Designing a nanobody against Pcc1

The target was transcription factor Pcc1 from Agaricomycetes, possibly a single domain of it: MDSDWHTINIEIPFASNKHALIVKQVIEVDAELQPHAVKRELSVRDDKLIATFRTLTVRLARLTLNGFLENVDLVVRTIEVFGEGAEQKAS

The starting binder was a 117-residue nanobody: EVQLVESGGGLVQTGGSLRLSCTASGSISSLLAMGWYRQVPGTQYELVAGIILRVGTLYEDSVKGRFTISRDNAKNTLYLQMNSLKPEDTGMYYCAGLGPGETRLSWGQGTQVTVSS

In silico complex, binder last:
Amino acid sequence: MDSDWHTINIEIPFASNKHALIVKQVIEVDAELQPHAVKRELSVRDDKLIATFRTLTVRLARLTLNGFLENVDLVVRTIEVFGEGAEQKAS
Amino acid sequence: EVQLVESGGGLVQTGGSLRLSCTASGSISSLLAMGWYRQVPGTQYELVAGIILRVGTLYEDSVKGRFTISRDNAKNTLYLQMNSLKPEDTGMYYCAGLGPGETRLSWGQGTQVTVSS
Repeated sequence: MDSDWHTINIEIPFASNKHALIVKQVIEVDAELQPHAVKRELSVRDDKLIATFRTLTVRLARLTLNGFLENVDLVVRTIEVFGEGAEQKAS
Repeated sequence: EVQLVESGGGLVQTGGSLRLSCTASGSISSLLAMGWYRQVPGTQYELVAGIILRVGTLYEDSVKGRFTISRDNAKNTLYLQMNSLKPEDTGMYYCAGLGPGETRLSWGQGTQVTVSS
């Protein structure tokens, strides 16, 4: 069964190990919506978030990867806004 | 710009619980992110918990396992469930939100939380 799965590996660099860990923590909270068709493994090494996706079809791999990258971008932008928020409120 | 109103603050003993609520003038389901900040007067504002649309949540280390951020789209309300409260949790708590296309947070007026020994 799992021998027919398609695998995608991706590494995303961040400014620091701390940033990579925060992004991982935020993204891993949500459960996989299709756990029978998509498997996701997340880890951090140095300043990189490492993601492995195993999916039943190539099309599902593409959709999963695109959605993941959109989520990473949203998390990064939101973390920046949250960090700046304390200064915004104080001024 | 979205308007936010907090409620649910009060005086509680150490070990107690409170649930903060935040309602919005527009639909919270359209917000990209929401969060709770706190401040003891004379100190920096601190992000306590955040929720990012369709992605996940984040918590300050000192509140992990004790506080839970959640939202109820049907009631148009963001919540912060605060359990096992400690005196160091005392402060003014603010709801904040980020709308589509915005680069700055909108803020509520704040609700006081006081945890007595």

The site was mostly helical, spanning target Ile22 to Asp30 and Asn71 to Ala90. Binder Ala33, Tyr37, Leu47, Leu58 and Leu105 initially surrounded target Phe82. Of the binding loops, CDR2 lay against target Leu74, Val75 and Thr78, while CDR3 reached target Val81 and Gln88.

Every structure and outcome here was computed, and none was measured. Numbering runs sequentially along each chain, without an antibody scheme, and residues are the binder's unless marked as the target's.

1. With p.Leu32Glu and p.Thr103Asn, predicted affinity rose over the starting design. In CDR1, Leu32 had made no stable contact, whereas Glu32 lay against target Leu74 and formed a salt bridge with target Arg77. Position 103 only grazed target Val81 either way, so the charge pair was the likelier cause. Both replacements were kept.

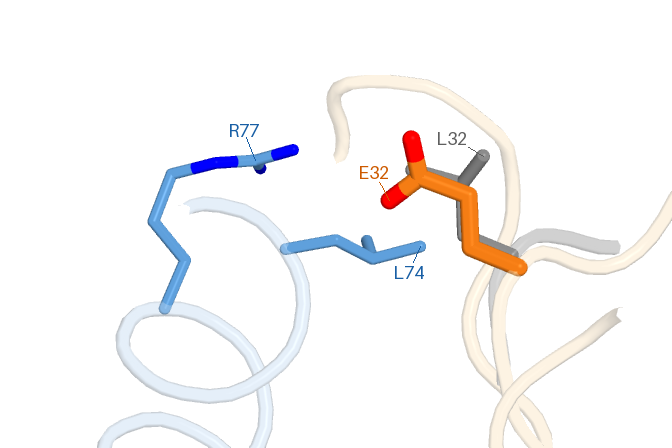
The p.Leu32Glu replacement beside target Leu74 and Arg77, with the old side chain gray, the new one orange and target residues blue. The close-ups each come from a single predicted structure, whose polar contacts are dashed; a bond that most other predictions lack is treated as absent in the text.

2. The CDR2 replacements p.Gly50Leu and p.Ile52Val made predicted binding stronger. Gly50 had scarcely reached target Phe82, while leucine pressed against both it and target Thr78, plausibly filling a gap. Val52 held on to target Leu74 and Thr78 and traded Val75 for Val26, and Leu58 gained target Ile22 and Gln25. This became the best design so far.

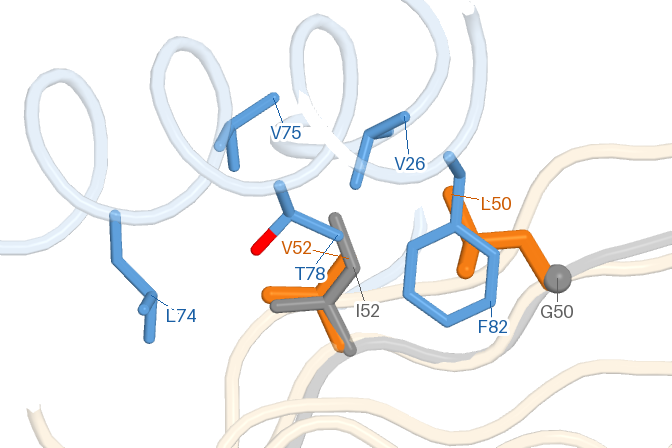
The p.Ile52Val and p.Gly50Leu replacements with target Val26, Leu74, Val75, Thr78 and Phe82.

3. Predicted affinity fell with p.Glu32Trp and p.Gly99Trp. Trp32 still touched target Leu74 and Arg77 but could not form the salt bridge, and Trp99 found no lasting partner. Glu102 also lost a backbone hydrogen bond to that arginine, suggesting that bulk was a poor substitute for polar interactions there. The variant was dropped.

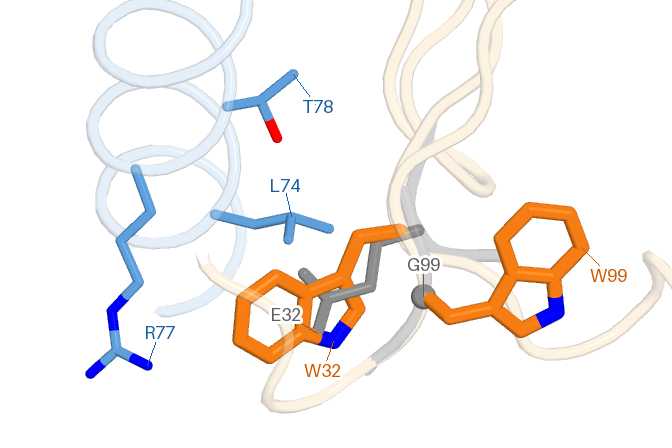
The p.Glu32Trp and p.Gly99Trp replacements near target Leu74, Arg77 and Thr78.

4. A variant combining p.Val55Ile, p.Gly99Tyr, p.Asn103Asp and p.Leu105Phe was expected to be a much weaker binder and was set aside. Ile55 added target Leu74, Phe105 retained target Val81 and Phe82, and Tyr99 and Asp103 made little or no contact. Ala33 lost target Thr78 and Leu98 lost target Phe82, so larger side chains may have disturbed the fit.

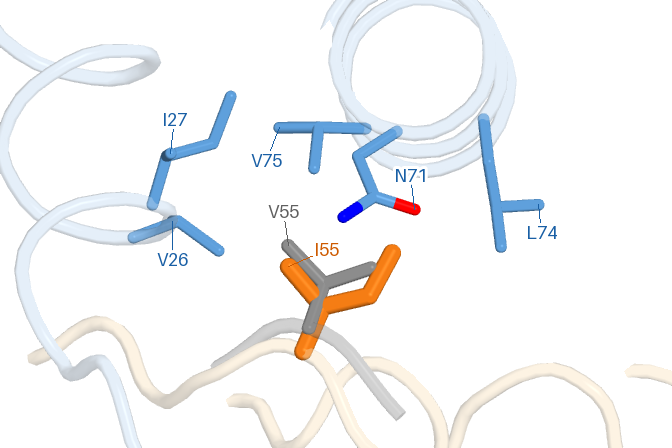
The p.Val55Ile replacement among target Ile27, Asn71, Leu74 and Val75.

5. After p.Leu50Met and p.Gly101Glu, predicted binding was about the same. Methionine covered target Thr78 and Phe82 as leucine had, consistent with room for either flexible hydrophobic side chain. Glu101, like glycine, only brushed target Arg77 and formed no salt bridge. The best design so far stayed as it was.

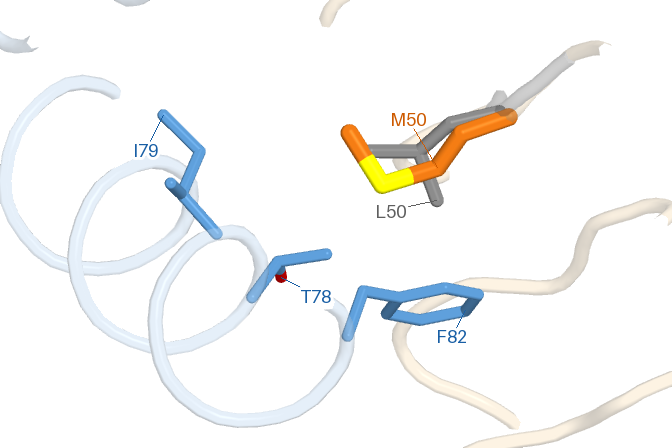
The p.Leu50Met replacement beside target Thr78 and Phe82.

6. Together, p.Val52Leu, p.Gly56Phe, p.Thr57Trp and p.Gly99Leu made predicted affinity fall sharply. Leu52 added target Val75 and Phe56 met target Ile22, Gln25 and Val26, but Trp57 and Leu99 had no stable partners. Val55 shifted from target Ile27 and Asn71 to Val29, and Ala33 lost target Thr78. The bulkier CDR2 perhaps displaced better contacts than it made, and nothing was kept.

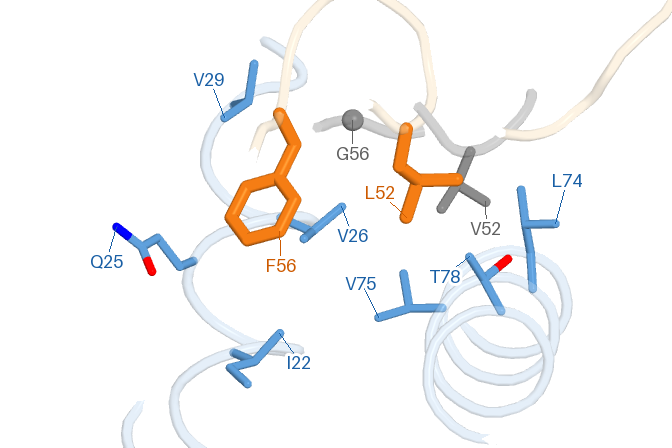
The p.Val52Leu and p.Gly56Phe replacements with target Ile22, Gln25, Val26 and Val75.

7. Predicted binding was much weaker with p.Gly56Leu and p.Thr57Trp. Leu56 reached target Gln25 and Val26, while Trp57 gave up threonine's faint contacts. Ala33, Val52 and Val55 lost target Thr78, Leu74 and Ile27, respectively. This stretch of CDR2 may need small residues to seat its neighbors, and the pair was discarded.

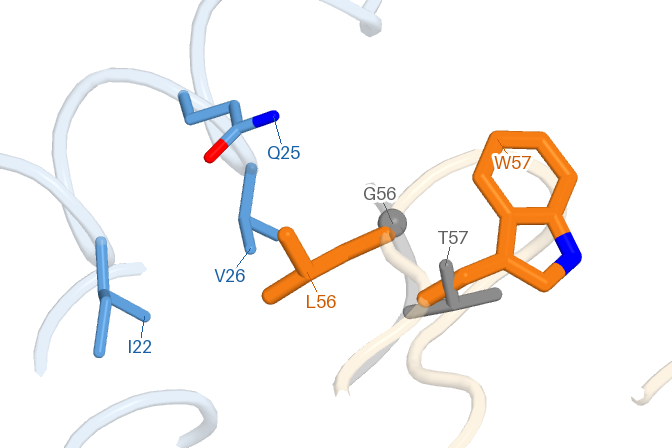
The p.Gly56Leu and p.Thr57Trp replacements near target Ile22, Gln25 and Val26, with the old binder overlaid on the new pose.

8. The pair p.Thr57Gly and p.Glu102Gly lowered predicted affinity and was not retained. Position 57 remained marginal, losing a light touch on target Val29. In CDR3, Gly102 only skimmed target Val81, and the backbone hydrogen bond to target Arg77 disappeared. Glycine's flexibility may have loosened the loop that presented that bond.

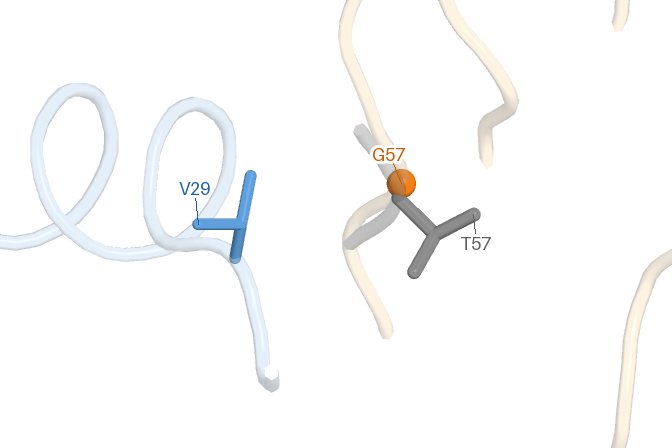
The p.Thr57Gly replacement beside target Val29.

9. With p.Leu31Phe, p.Leu53Phe, p.Gly99Lys and p.Arg104Leu, the nanobody was expected to be a stronger binder. Lys99 gained a backbone hydrogen bond to target Arg77, and Leu104 settled against target Gln88, which arginine had only grazed. Tyr37 added target Gly85, and Leu98 added target Arg77. Neither phenylalanine made much contact, which pointed to CDR3 without isolating a cause. All four were carried forward.

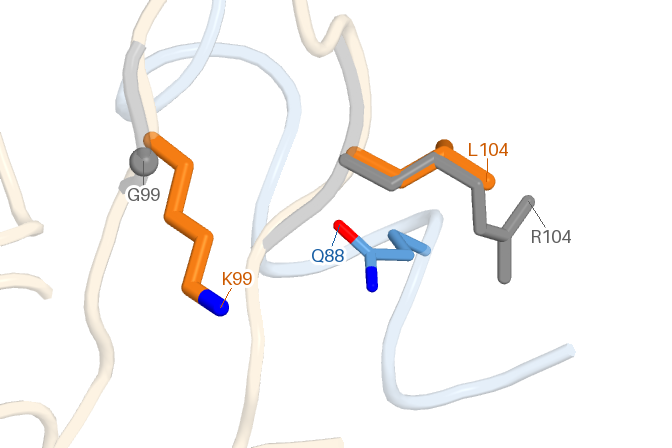
The p.Arg104Leu and p.Gly99Lys replacements with target Gln88.

10. Predicted affinity fell steeply with p.Met34Tyr and p.Leu105Ala. Position 34 stayed at the fringe of target Phe82. Ala105 still met that ring but lost target Val81 and a backbone hydrogen bond to target Gln88, and framework residues Tyr37, Tyr45 and Leu47 also shed contacts. Alanine was probably too short, though Tyr34 may have contributed. Neither was kept.

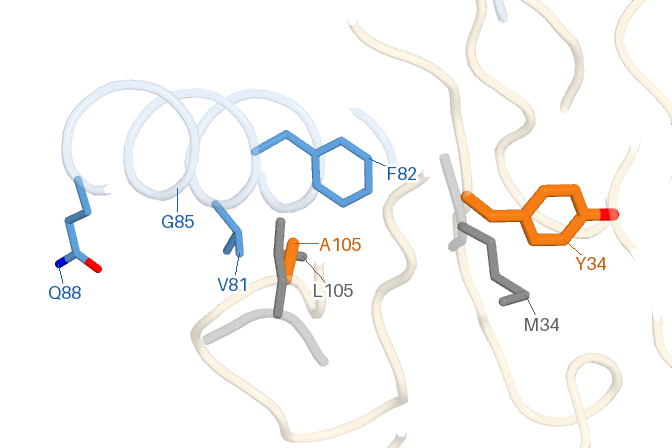
The p.Leu105Ala and p.Met34Tyr replacements near target Val81, Phe82 and Gln88.

11. Introducing p.Ala33Val and p.Leu104Arg left predicted binding far weaker. Val33 touched target Thr78 and Phe82 as alanine had, but Leu50 and Val52 both lost that threonine, as though the branched side chain had wedged them away. Arg104 made only glancing contact with target Gln88. The variant was dropped.

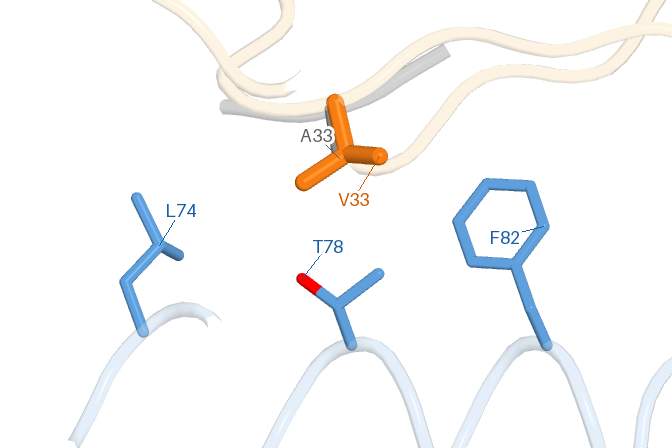
The p.Ala33Val replacement beside target Leu74, Thr78 and Phe82.

12. The variant with p.Phe53Ile and p.Leu105Arg was expected to be a far weaker binder. Position 53 hardly met target Leu74 in either form. Arg105 stayed on target Val81 and Phe82, but its backbone bond to target Gln88 vanished, and Leu98 and Lys99 lost target Arg77. Placing a charge on a hydrophobic patch was probably costly. Both replacements were discarded.

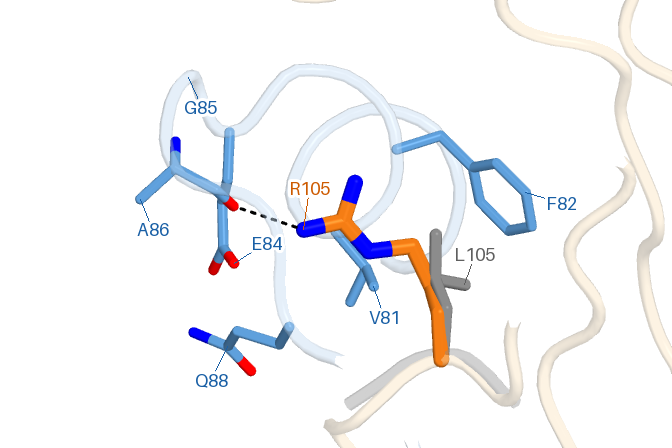
The p.Leu105Arg replacement among target Val81, Phe82 and Gln88.

13. Restoring two starting residues, through p.Leu50Gly and p.Leu104Arg, weakened predicted binding. Gly50 gave up target Thr78 and Phe82, Arg104 retreated from target Gln88, and Leu58 lost target Ile22 and Gln25. This fitted a space-filling role for Leu50, although the two effects could not be separated. Both leucines stayed.

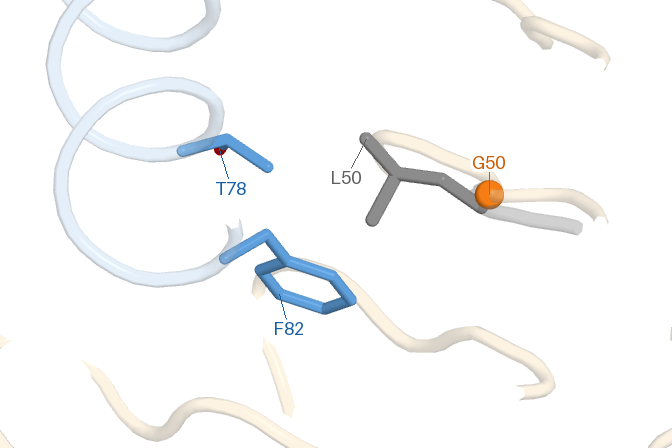
The p.Leu50Gly replacement beside target Thr78 and Phe82.

14. A large fall in predicted affinity followed p.Val55Lys and p.Leu58Met. Val55 had nestled among target Ile27, Asn71 and Val75, whereas lysine reached only target Val29. Met58 kept target Ile22 but lost Gln25 and Val26, and CDR3 lost part of its hold on target Arg77. The largely nonpolar surface under CDR2 likely suited lysine poorly, and the pair was rejected.

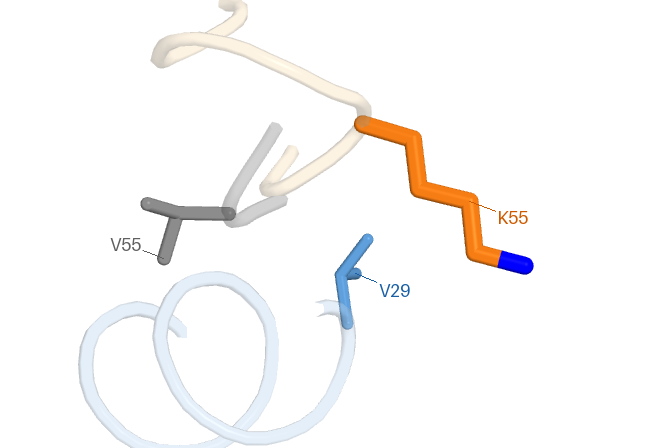
The p.Val55Lys replacement near target Val29, with the old binder overlaid on the new pose.

15. Predicted binding was weaker with p.Gly97Leu and p.Glu102Tyr, both in CDR3. Leu97 still only brushed target Phe82. Tyr102 lost the backbone hydrogen bond to target Arg77, and Leu98 and Lys99 let go of the same residue, suggesting a change in loop shape. The best design so far was unchanged.

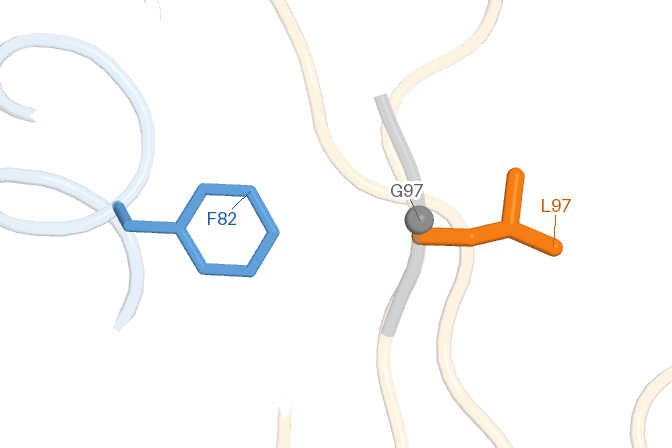
The p.Gly97Leu replacement beside target Phe82.

16. Combining p.Gly56Arg, p.Ala96Tyr, p.Glu102Pro and p.Leu104Gln made predicted affinity fall greatly. Previously, Glu102 had bonded to target Arg77 and Leu104 had rested on target Gln88, while Gly56 and Ala96 were peripheral. The variant could not be placed reliably on the target, so contacts could not explain the result. It was set aside.

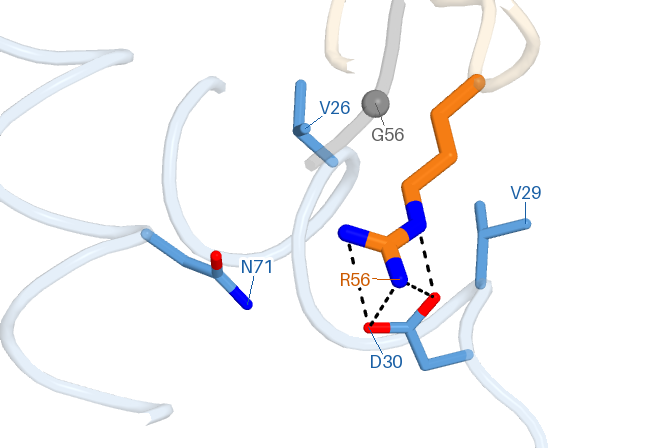
The p.Gly56Arg replacement with target Val26, Val29, Asp30 and Asn71.

17. With p.Leu50Tyr, p.Pro100Asn, p.Leu104Phe and p.Leu105Phe, predicted binding was much weaker. Tyr50 kept target Phe82 but lost Thr78, and neither Asn100 nor Phe104 held a stable contact. Phe105 added target Gly85 but lost the backbone bond to target Gln88. Rigid rings seemed to fit less well than the leucines, and none of the four was kept.

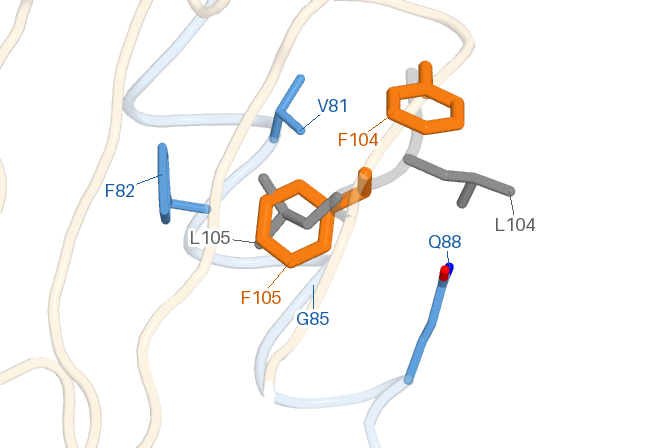
The p.Leu105Phe and p.Leu104Phe replacements near target Val81, Phe82, Gly85 and Gln88.

The best design overall was variant 9, carrying p.Leu31Phe, p.Leu32Glu, p.Gly50Leu, p.Ile52Val, p.Leu53Phe, p.Gly99Lys, p.Thr103Asn and p.Arg104Leu. Its predicted binding was far stronger than the starting design's, and its interface was modelled with moderate confidence.

Its sequence was: EVQLVESGGGLVQTGGSLRLSCTASGSISSFEAMGWYRQVPGTQYELVALIVFRVGTLYEDSVKGRFTISRDNAKNTLYLQMNSLKPEDTGMYYCAGLKPGENLLSWGQGTQVTVSS

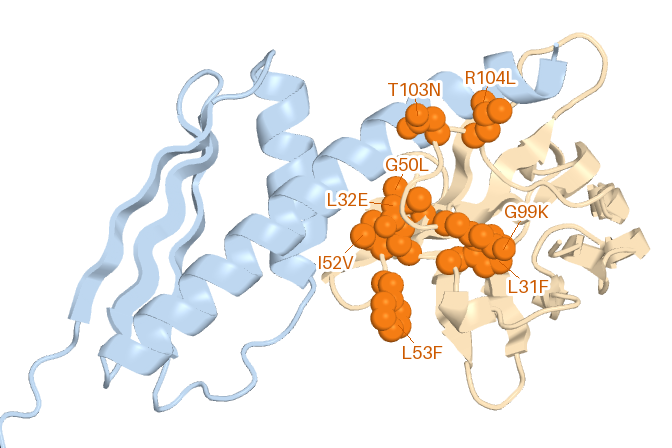
The whole final complex, with the target pale blue, the binder pale orange and side chains that differ from the start as orange spheres.

The predictions favored a close hydrophobic fit around target Thr78, Val81 and Phe82: small Ala33, leucine or methionine at 50, and leucines at 98 and 105, supported by framework Tyr37 and Leu47. Aliphatic Val52, Val55 and Leu58 covered the neighboring helical surface, and Leu104 met target Gln88. At target Arg77, the favored arrangement was polar, with a salt bridge from Glu32 and backbone hydrogen bonds involving Lys99 and Glu102.

Because every variant changed several residues, each preference remains an inference. On that footing, the predictions argued against positive charge at 55 or 105, extra bulk at 33, 56 or 57, glycine at 50, alanine at 105, aromatic rings at 50, 99, 104 or 105, and replacing Glu32 or Glu102. They favored side chains that added contacts while leaving their neighbors' hold on the target intact.